# Nanobody variants against CG12780

The target was the CG12780 protein from Sophophora.

Target sequence: MSGYQVPLARVTSSERRGFEVSIDDEPGISLFGFHGRLNEPIVDLGNQTWAADIIGKDKDGRWTYTNRDVELKDGDVLYYWTTVRYNGRDYHRMNQSAGF

Starting nanobody (numbered sequentially, not by an antibody scheme): QVQLQESGGGLVQPGGSLRLSCAASGGTGRTFGMSWVRQAPGEGREWVSSIRWTFSLKFYADSVKGRFTIARDNVKNTLYLLMDSLKSDDTAVYYCAKTTFSSNGRIKSHWGQGTQVTVSS

Computed backbone of the complex, before any changes:
Amino acid sequence: MSGYQVPLARVTSSERRGFEVSIDDEPGISLFGFHGRLNEPIVDLGNQTWAADIIGKDKDGRWTYTNRDVELKDGDVLYYWTTVRYNGRDYHRMNQSAGF
Amino acid sequence: QVQLQESGGGLVQPGGSLRLSCAASGGTGRTFGMSWVRQAPGEGREWVSSIRWTFSLKFYADSVKGRFTIARDNVKNTLYLLMDSLKSDDTAVYYCAKTTFSSNGRIKSHWGQGTQVTVSS
């Protein structure tokens, strides 16, 4: 039987000024982790990737990583991992990508 | 400034074991993770293992799964690599790397000087 699975994240951008990666809340989530980079897959914990450990929900009740420091171009691809601490254990969704 | 000092390398027979240590000091950034990377003579770097600091998550290259164990001691700010069932192709300089959060939302990596592991057949 499969255990908890990290839900598919919603990846959005407003006018290509920054981006957000978020998941819905559910009972038992206490931490949301994000690790991302543009245009190259993540293969280790390497240089020049964005990362955050999100300890609380935003005003809409979602677990959200917000990046405001990048201007996206047509064809940019975000490669990312997400992690959720669910009921005291950590779960991953690796090898994710999203196009802009 | 982050300083990393590896130790514990040496000469060992095939099938033997070693424990590598990496003592970390200095710096002001919060730790994202730490890693072991190795480089054999005349070859490129090969990622070996990583640990995500906030989360209880450990990652291993396929070539070392089941033989190597990454661990940390938060009190001593020290990373370990327990290497069992060593083979000659594990011979390499082993580097410790520490990755920290930076102010611009990116992570920043810091590298040690390396420790030599030689598995002599």

All structures and binding outcomes here are computed predictions about the interface, and none has been tested in an experiment.

## F55L

The starting nanobody served as the first reference. Its F55, in CDR2, lay against target residues L31, F32, G33, T83 and D90. Changing it to leucine gave a predicted loss, and the reference stayed as it was.

The mutant could not be placed reliably on the target, so its contacts are unknown. Leucine is also hydrophobic, but it may cover this patch less well than a broad, flat ring.

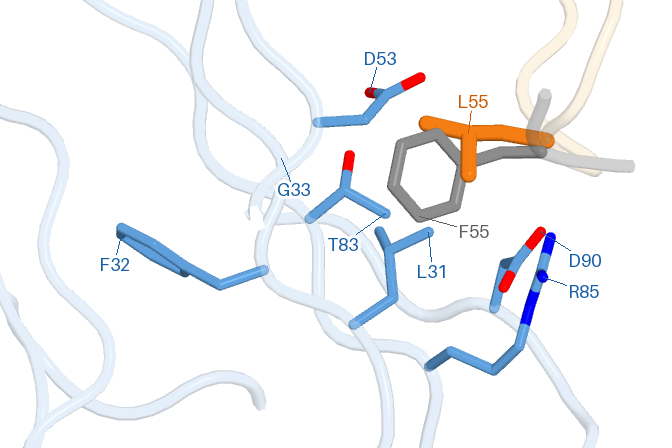
F55L, with the old side chain in gray, the new one in orange and target residues, including L31, F32, G33, T83 and D90, in blue. Each close-up shows one of several predicted models, with close polar atoms joined by dashes; the description keeps to bonds found in a majority of the models.

## T54Y

Next door in CDR2, T54 touched and hydrogen-bonded to target D53, and made a backbone hydrogen bond with target R85. Tyrosine here was predicted to destabilize the complex, so threonine stayed.

No dependable model of the bound mutant emerged. Tyrosine carries its hydroxyl much farther from the backbone, and probably could not reproduce threonine's close fit to target D53.

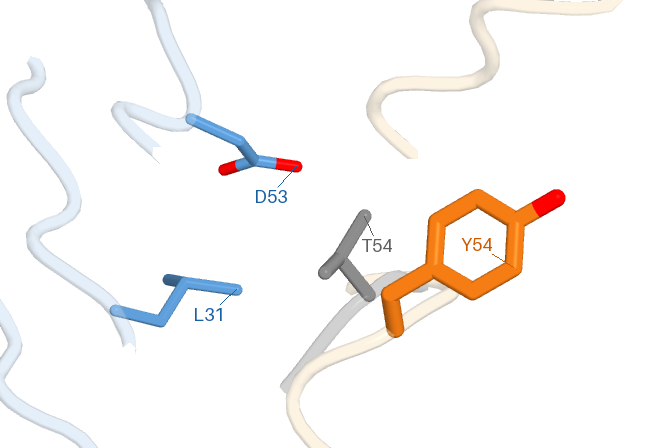
T54Y beside target residues L31 and D53.

## F55Q

This mutant put glutamine in place of binder F55, the ring covering target L31, F32, G33, T83 and D90. The result was a large predicted loss, and the change was dropped.

How the mutant would sit on the target was unclear. It fared worse than the leucine mutant, which suggests that a polar amide suits this largely nonpolar patch even less than a smaller hydrophobic group does.

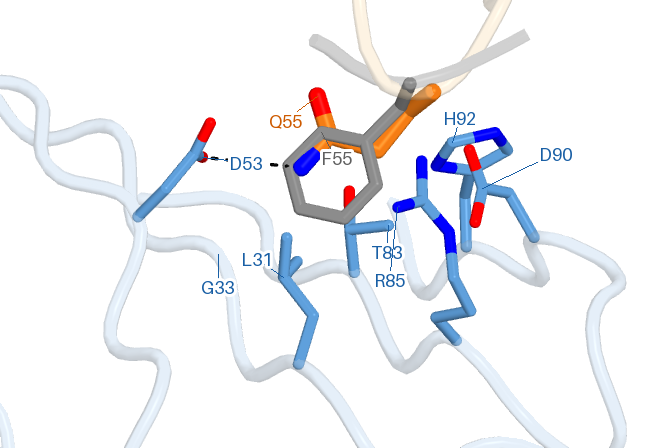
F55Q among target residues including L31, G33, T83 and D90.

## F32S

The binder's own F32, in CDR1, rested against target H35, L45 and A51. Replacing it with serine was expected to reduce affinity sharply, and the reference was unchanged.

The modelling gave no trustworthy arrangement for this complex. A small polar side chain presumably could not fill the space that the ring had occupied.

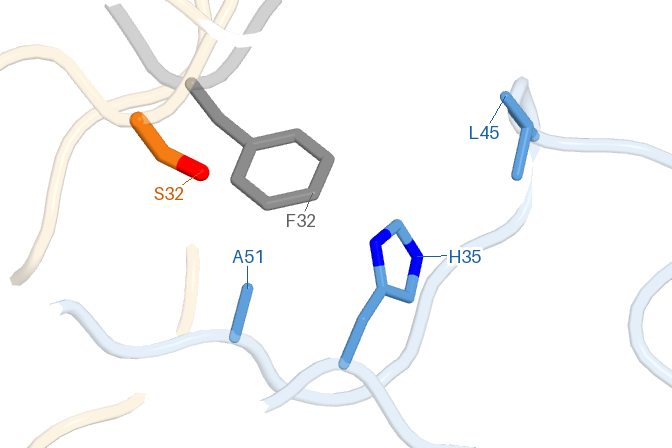
Binder change F32S with target H35, L45 and A51.

## S50F

Binder S50, in CDR2, touched only target L45. Changing it to phenylalanine produced a large predicted gain, and this mutant became the reference.

The ring kept the contact with target L45 and also reached target W81. Nearby contacts shifted: binder F32 traded target L45 for Q48, binder framework residue W47 picked up target L45, and binder R52 gained a hydrogen bond to target H35. Phenylalanine probably filled a hydrophobic gap that serine had left open, letting its neighbors settle around it.

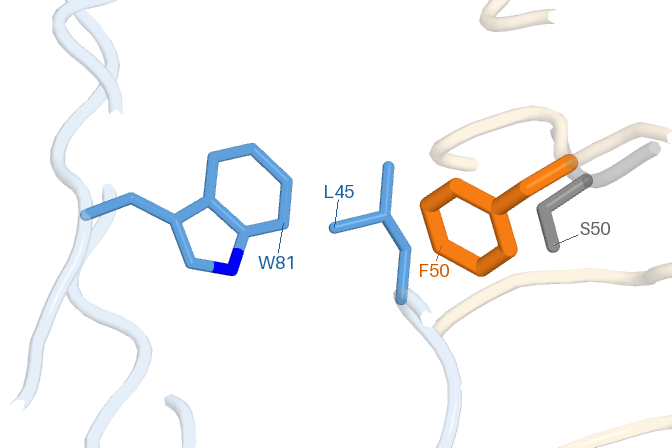
S50F with target L45 and W81.

## G29F

G29, in the binder's CDR1, had no lasting contact with the target. Phenylalanine in its place left predicted binding about the same and was not carried forward.

The new ring found no steady partner either, and the backbone hydrogen bond between binder S56 and target D90 disappeared. Hydrophobic bulk seems to offer little when there is no target surface within reach.

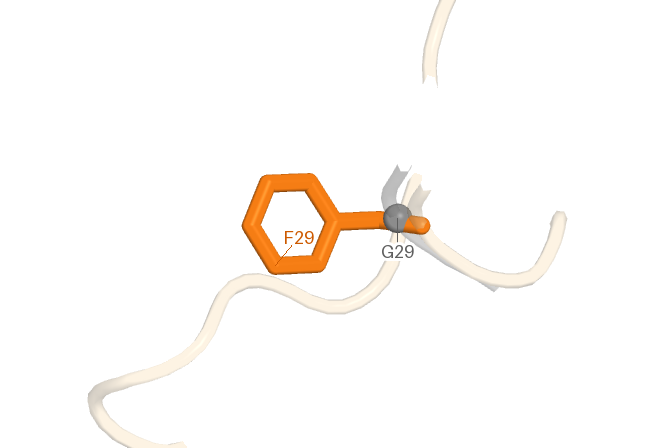
G29F, with no target residue close enough to be drawn.

## F59N

In the reference, F59 of CDR2 lay against target L45, W81, H92 and M94. Asparagine at this position was predicted to destabilize the complex severely, so phenylalanine was retained.

Of those partners, N59 kept only L45. Binder W47 lost target L45, binder F50 lost target W81, and binder L57 shifted from target T83 to W81. The F59 ring probably supported a whole hydrophobic cluster that a short polar amide could not hold together.

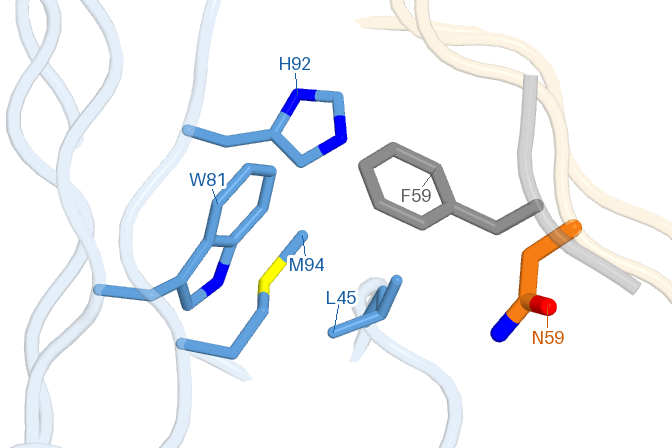
F59N with target L45, W81, H92 and M94.

## I107S

I107, in CDR3, touched target Q48 and A51 and formed a backbone-to-backbone hydrogen bond with target T49. Swapping it for serine made little predicted difference, and the reference kept isoleucine.

Serine gave up the nonpolar contacts but preserved the bond with target T49 and added one to the backbone of target Q48. Binder T99 also gained a hydrogen bond to the backbone of target G46. The new bonds may have offset the loss, or the backbone pairing may simply matter more than the side chain.

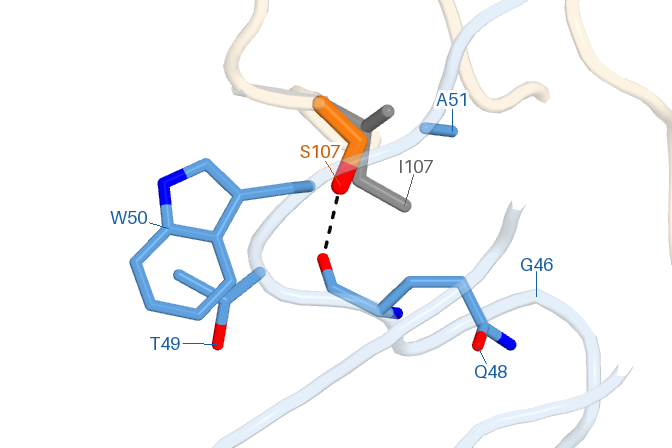
I107S with target G46, Q48, T49, W50 and A51.

## F55L on the S50F background

With F50 in place, binder F55 covered target V84 as well as L31, F32, G33, T83 and D90. In this setting, leucine brought a large predicted loss and was again set aside.

L55 reached only target L31 and D90. Binder R30 lost its salt bridge to target D53, binder T54 no longer nestled against that aspartate, and binder R52 leaned on target W81 instead of H35. The full ring appears necessary both to span the patch and to position the polar contacts nearby.

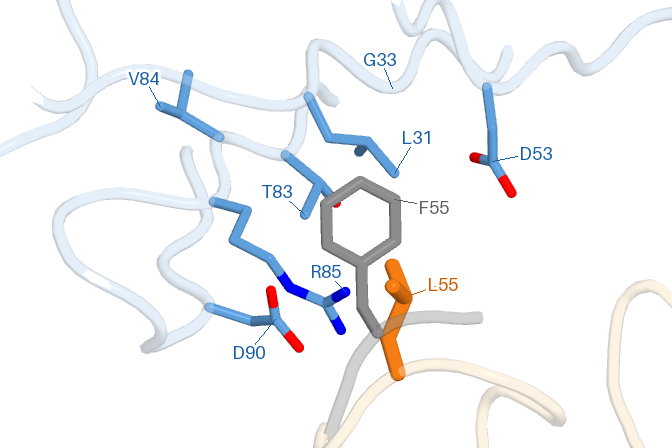
F55L with target residues including L31, G33, T83, V84 and D90.

## T54S

Binder T54 sat snugly against target D53 and made hydrogen bonds with D53 and R85. Serine, which lacks only threonine's methyl group, was expected to reduce affinity greatly and was not kept.

Both hydrogen bonds survived, but the snug contact with target D53 did not, and binder F55 lost target F32 and V84. A contact gained between binder R106 and target W50 did not compensate. Together with T54Y, this suggests that the site depends on threonine's shape as well as its hydroxyl.

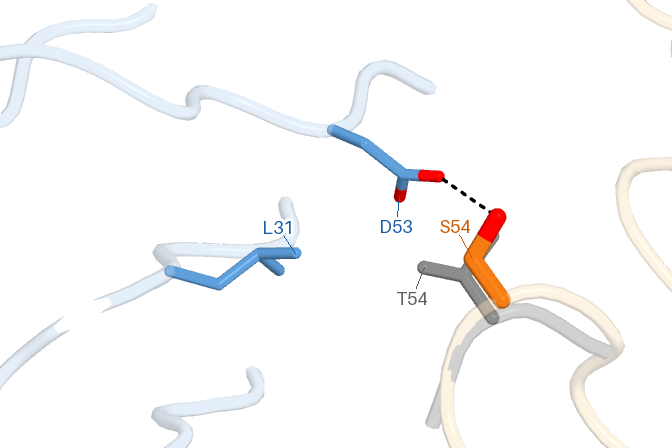
T54S beside target L31 and D53.

## S56G

S56, in CDR2, made a backbone hydrogen bond with target D90. A change to glycine led to a large predicted loss, leaving the reference in place.

The mutant's bound position was too uncertain to read contacts from. Glycine can still make backbone hydrogen bonds, so one possible cause is added flexibility in the loop that carries binder T54 and F55.

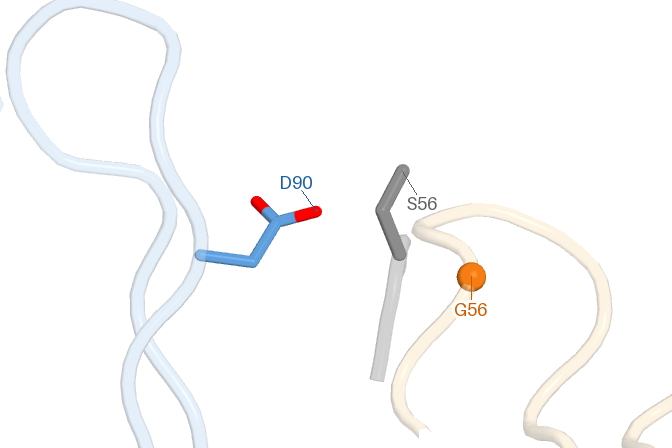
S56G near target D90, with the mutant laid onto the reference's pose.

## N104G

N104, in CDR3, only grazed target W50 and D69. With glycine there, predicted affinity was essentially unchanged, and the change was not adopted.

G104 stayed in similarly faint contact with the same residues, so the asparagine side chain was probably contributing little in this reference.

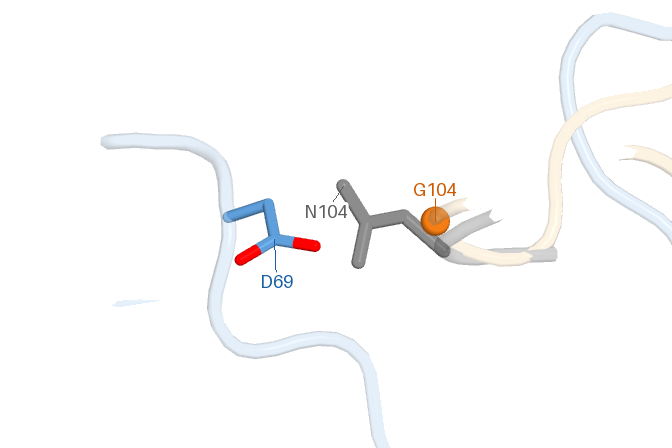
N104G near target D69.

## S56E

This mutant placed glutamate at binder S56, the residue with a backbone hydrogen bond to target D90. It was predicted to destabilize the complex strongly, and serine stayed.

E56 held no consistent target contact. Binder F50 lost target L45 and W81, and binder F55 lost target F32, although binder L57 gained target W81 and binder N104 hydrogen-bonded to target D69. A longer, negatively charged side chain may have been repelled by target D90. Taken with the glycine result, this suggests that the loop favors a small, neutral residue that does not loosen it.

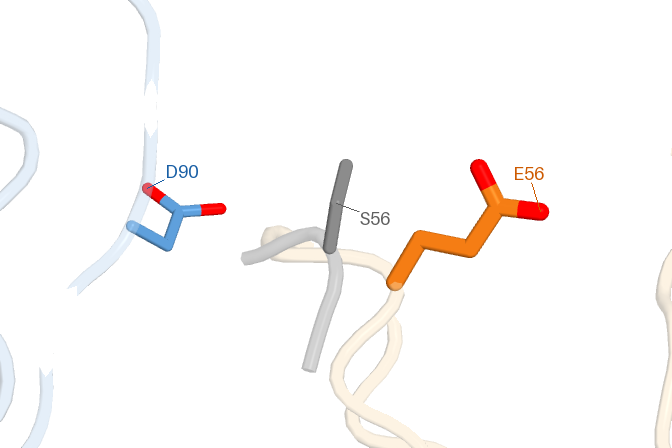
S56E near target D90.

## R106K

R106, in CDR3, brushed lightly against target T49 and W50. Exchanging it for lysine was predicted to be neutral, so the reference retained arginine.

Lysine kept both the positive charge and the marginal contacts. Nothing here appeared to depend on arginine's guanidinium group.

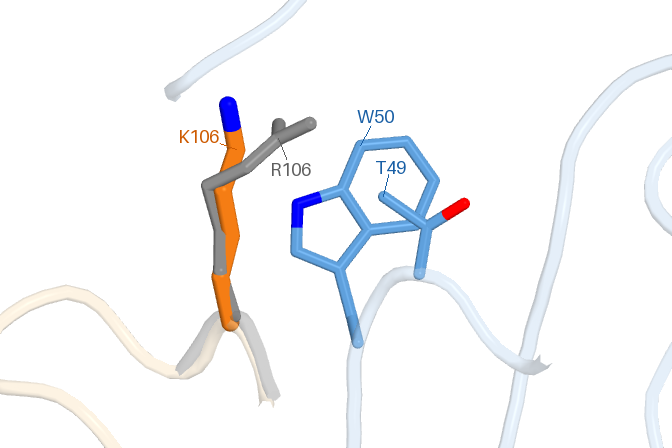
R106K with target T49 and W50.

## R52H

R52, in CDR2, formed a salt bridge with target D53 while lying against target H35 and hydrogen-bonding to it. Histidine in its place was expected to reduce affinity substantially and was rejected.

No reliable binding geometry was obtained. Histidine is shorter and mostly uncharged at neutral pH, so it probably could not link the two target residues as arginine had.

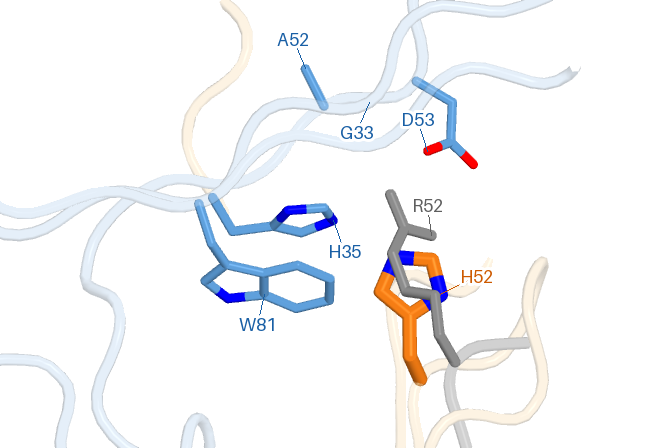
R52H with target G33, H35, A52, D53 and W81.

## W53I

Binder W53 sat between R52 and T54 in CDR2, yet made no persistent target contact itself. Changing it to isoleucine was predicted to stabilize the complex, making S50F+W53I the reference.

I53 had no persistent contact either, so the contacts do not explain the gain. The smaller, beta-branched side chain might favor a loop shape that suits its neighbors.

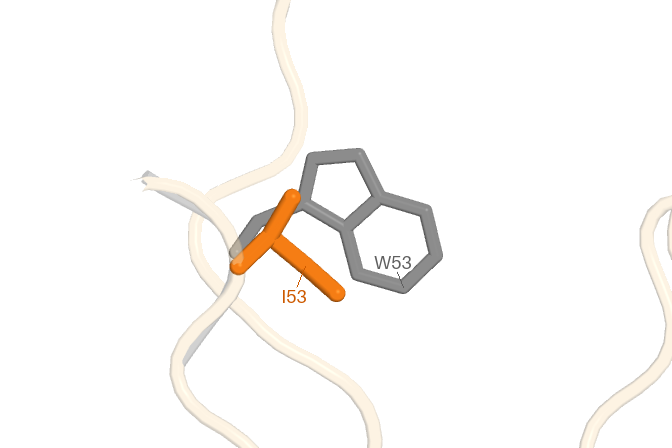
W53I, with no target residue near enough to be shown.

## T99H

In the reference, T99 of CDR3 made only glancing contact with target G46. Histidine here was expected to enhance affinity, and it joined the two earlier changes in the reference.

H99 rested directly against target G46. Glycine leaves its backbone accessible, and a flat ring with more reach than threonine may cover that surface better.

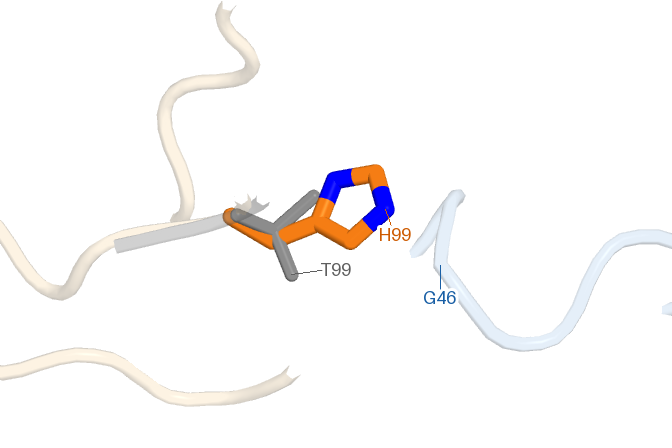
T99H beside target G46.

## I107V

Binder I107 now touched target A51 and still paired with the backbone of target T49. Trimming it to valine produced neither a clear predicted gain nor a loss, so isoleucine remained.

V107 kept the backbone bond and contacted target Q48, T49, W50 and A51. Isoleucine, serine and valine all fared similarly despite different contacts, which points to their shared backbone pairing as the important feature.

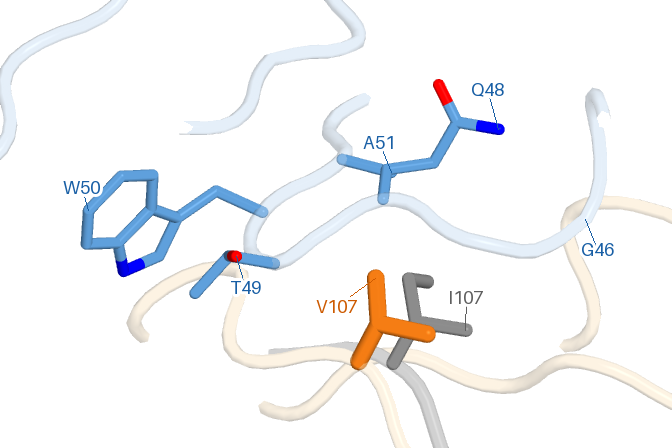
I107V with target G46, Q48, T49, W50 and A51.

## S50F+W53I+T99H

The best design overall carried S50F+W53I+T99H. It showed a large predicted gain over the starting nanobody, and its interface was modelled with confidence.

Final sequence: QVQLQESGGGLVQPGGSLRLSCAASGGTGRTFGMSWVRQAPGEGREWVSFIRITFSLKFYADSVKGRFTIARDNVKNTLYLLMDSLKSDDTAVYYCAKHTFSSNGRIKSHWGQGTQVTVSS

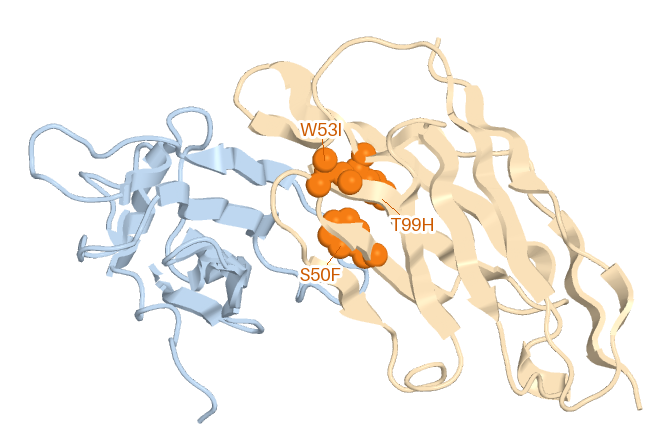
The whole final complex, with the target in pale blue, the binder in pale orange and the side chains changed by S50F+W53I+T99H as orange spheres.

## What this target wants from a binder

The predictions favored an interface carried mainly by CDR2, with aromatic rings on the target's nonpolar patches. Binder F50 and F59 shared target L45 and W81, while binder F55 covered target L31, F32, G33, T83 and V84. From CDR1, binder F32 added a ring against target H35, Q48 and A51.

The favored polar contacts appeared to need a precise fit. Around target D53, that meant a long, positive arginine at binder position 52 and a compact threonine at 54, accompanied by a salt bridge from binder R30. Beside target D90, serine was preferred at binder position 56.

Elsewhere in the binder, the predictions preferred histidine to threonine at 99, against target G46, and isoleucine to tryptophan at 53, for reasons the contacts did not reveal. Binder positions 29, 104, 106 and 107 tolerated the changes tried, with 107 always keeping its backbone bond to target T49.

The predictions argued against smaller or polar replacements for the binder's rings at 32, 55 and 59. They also disfavored histidine at 52, tyrosine or serine at 54, and glycine or glutamate at 56.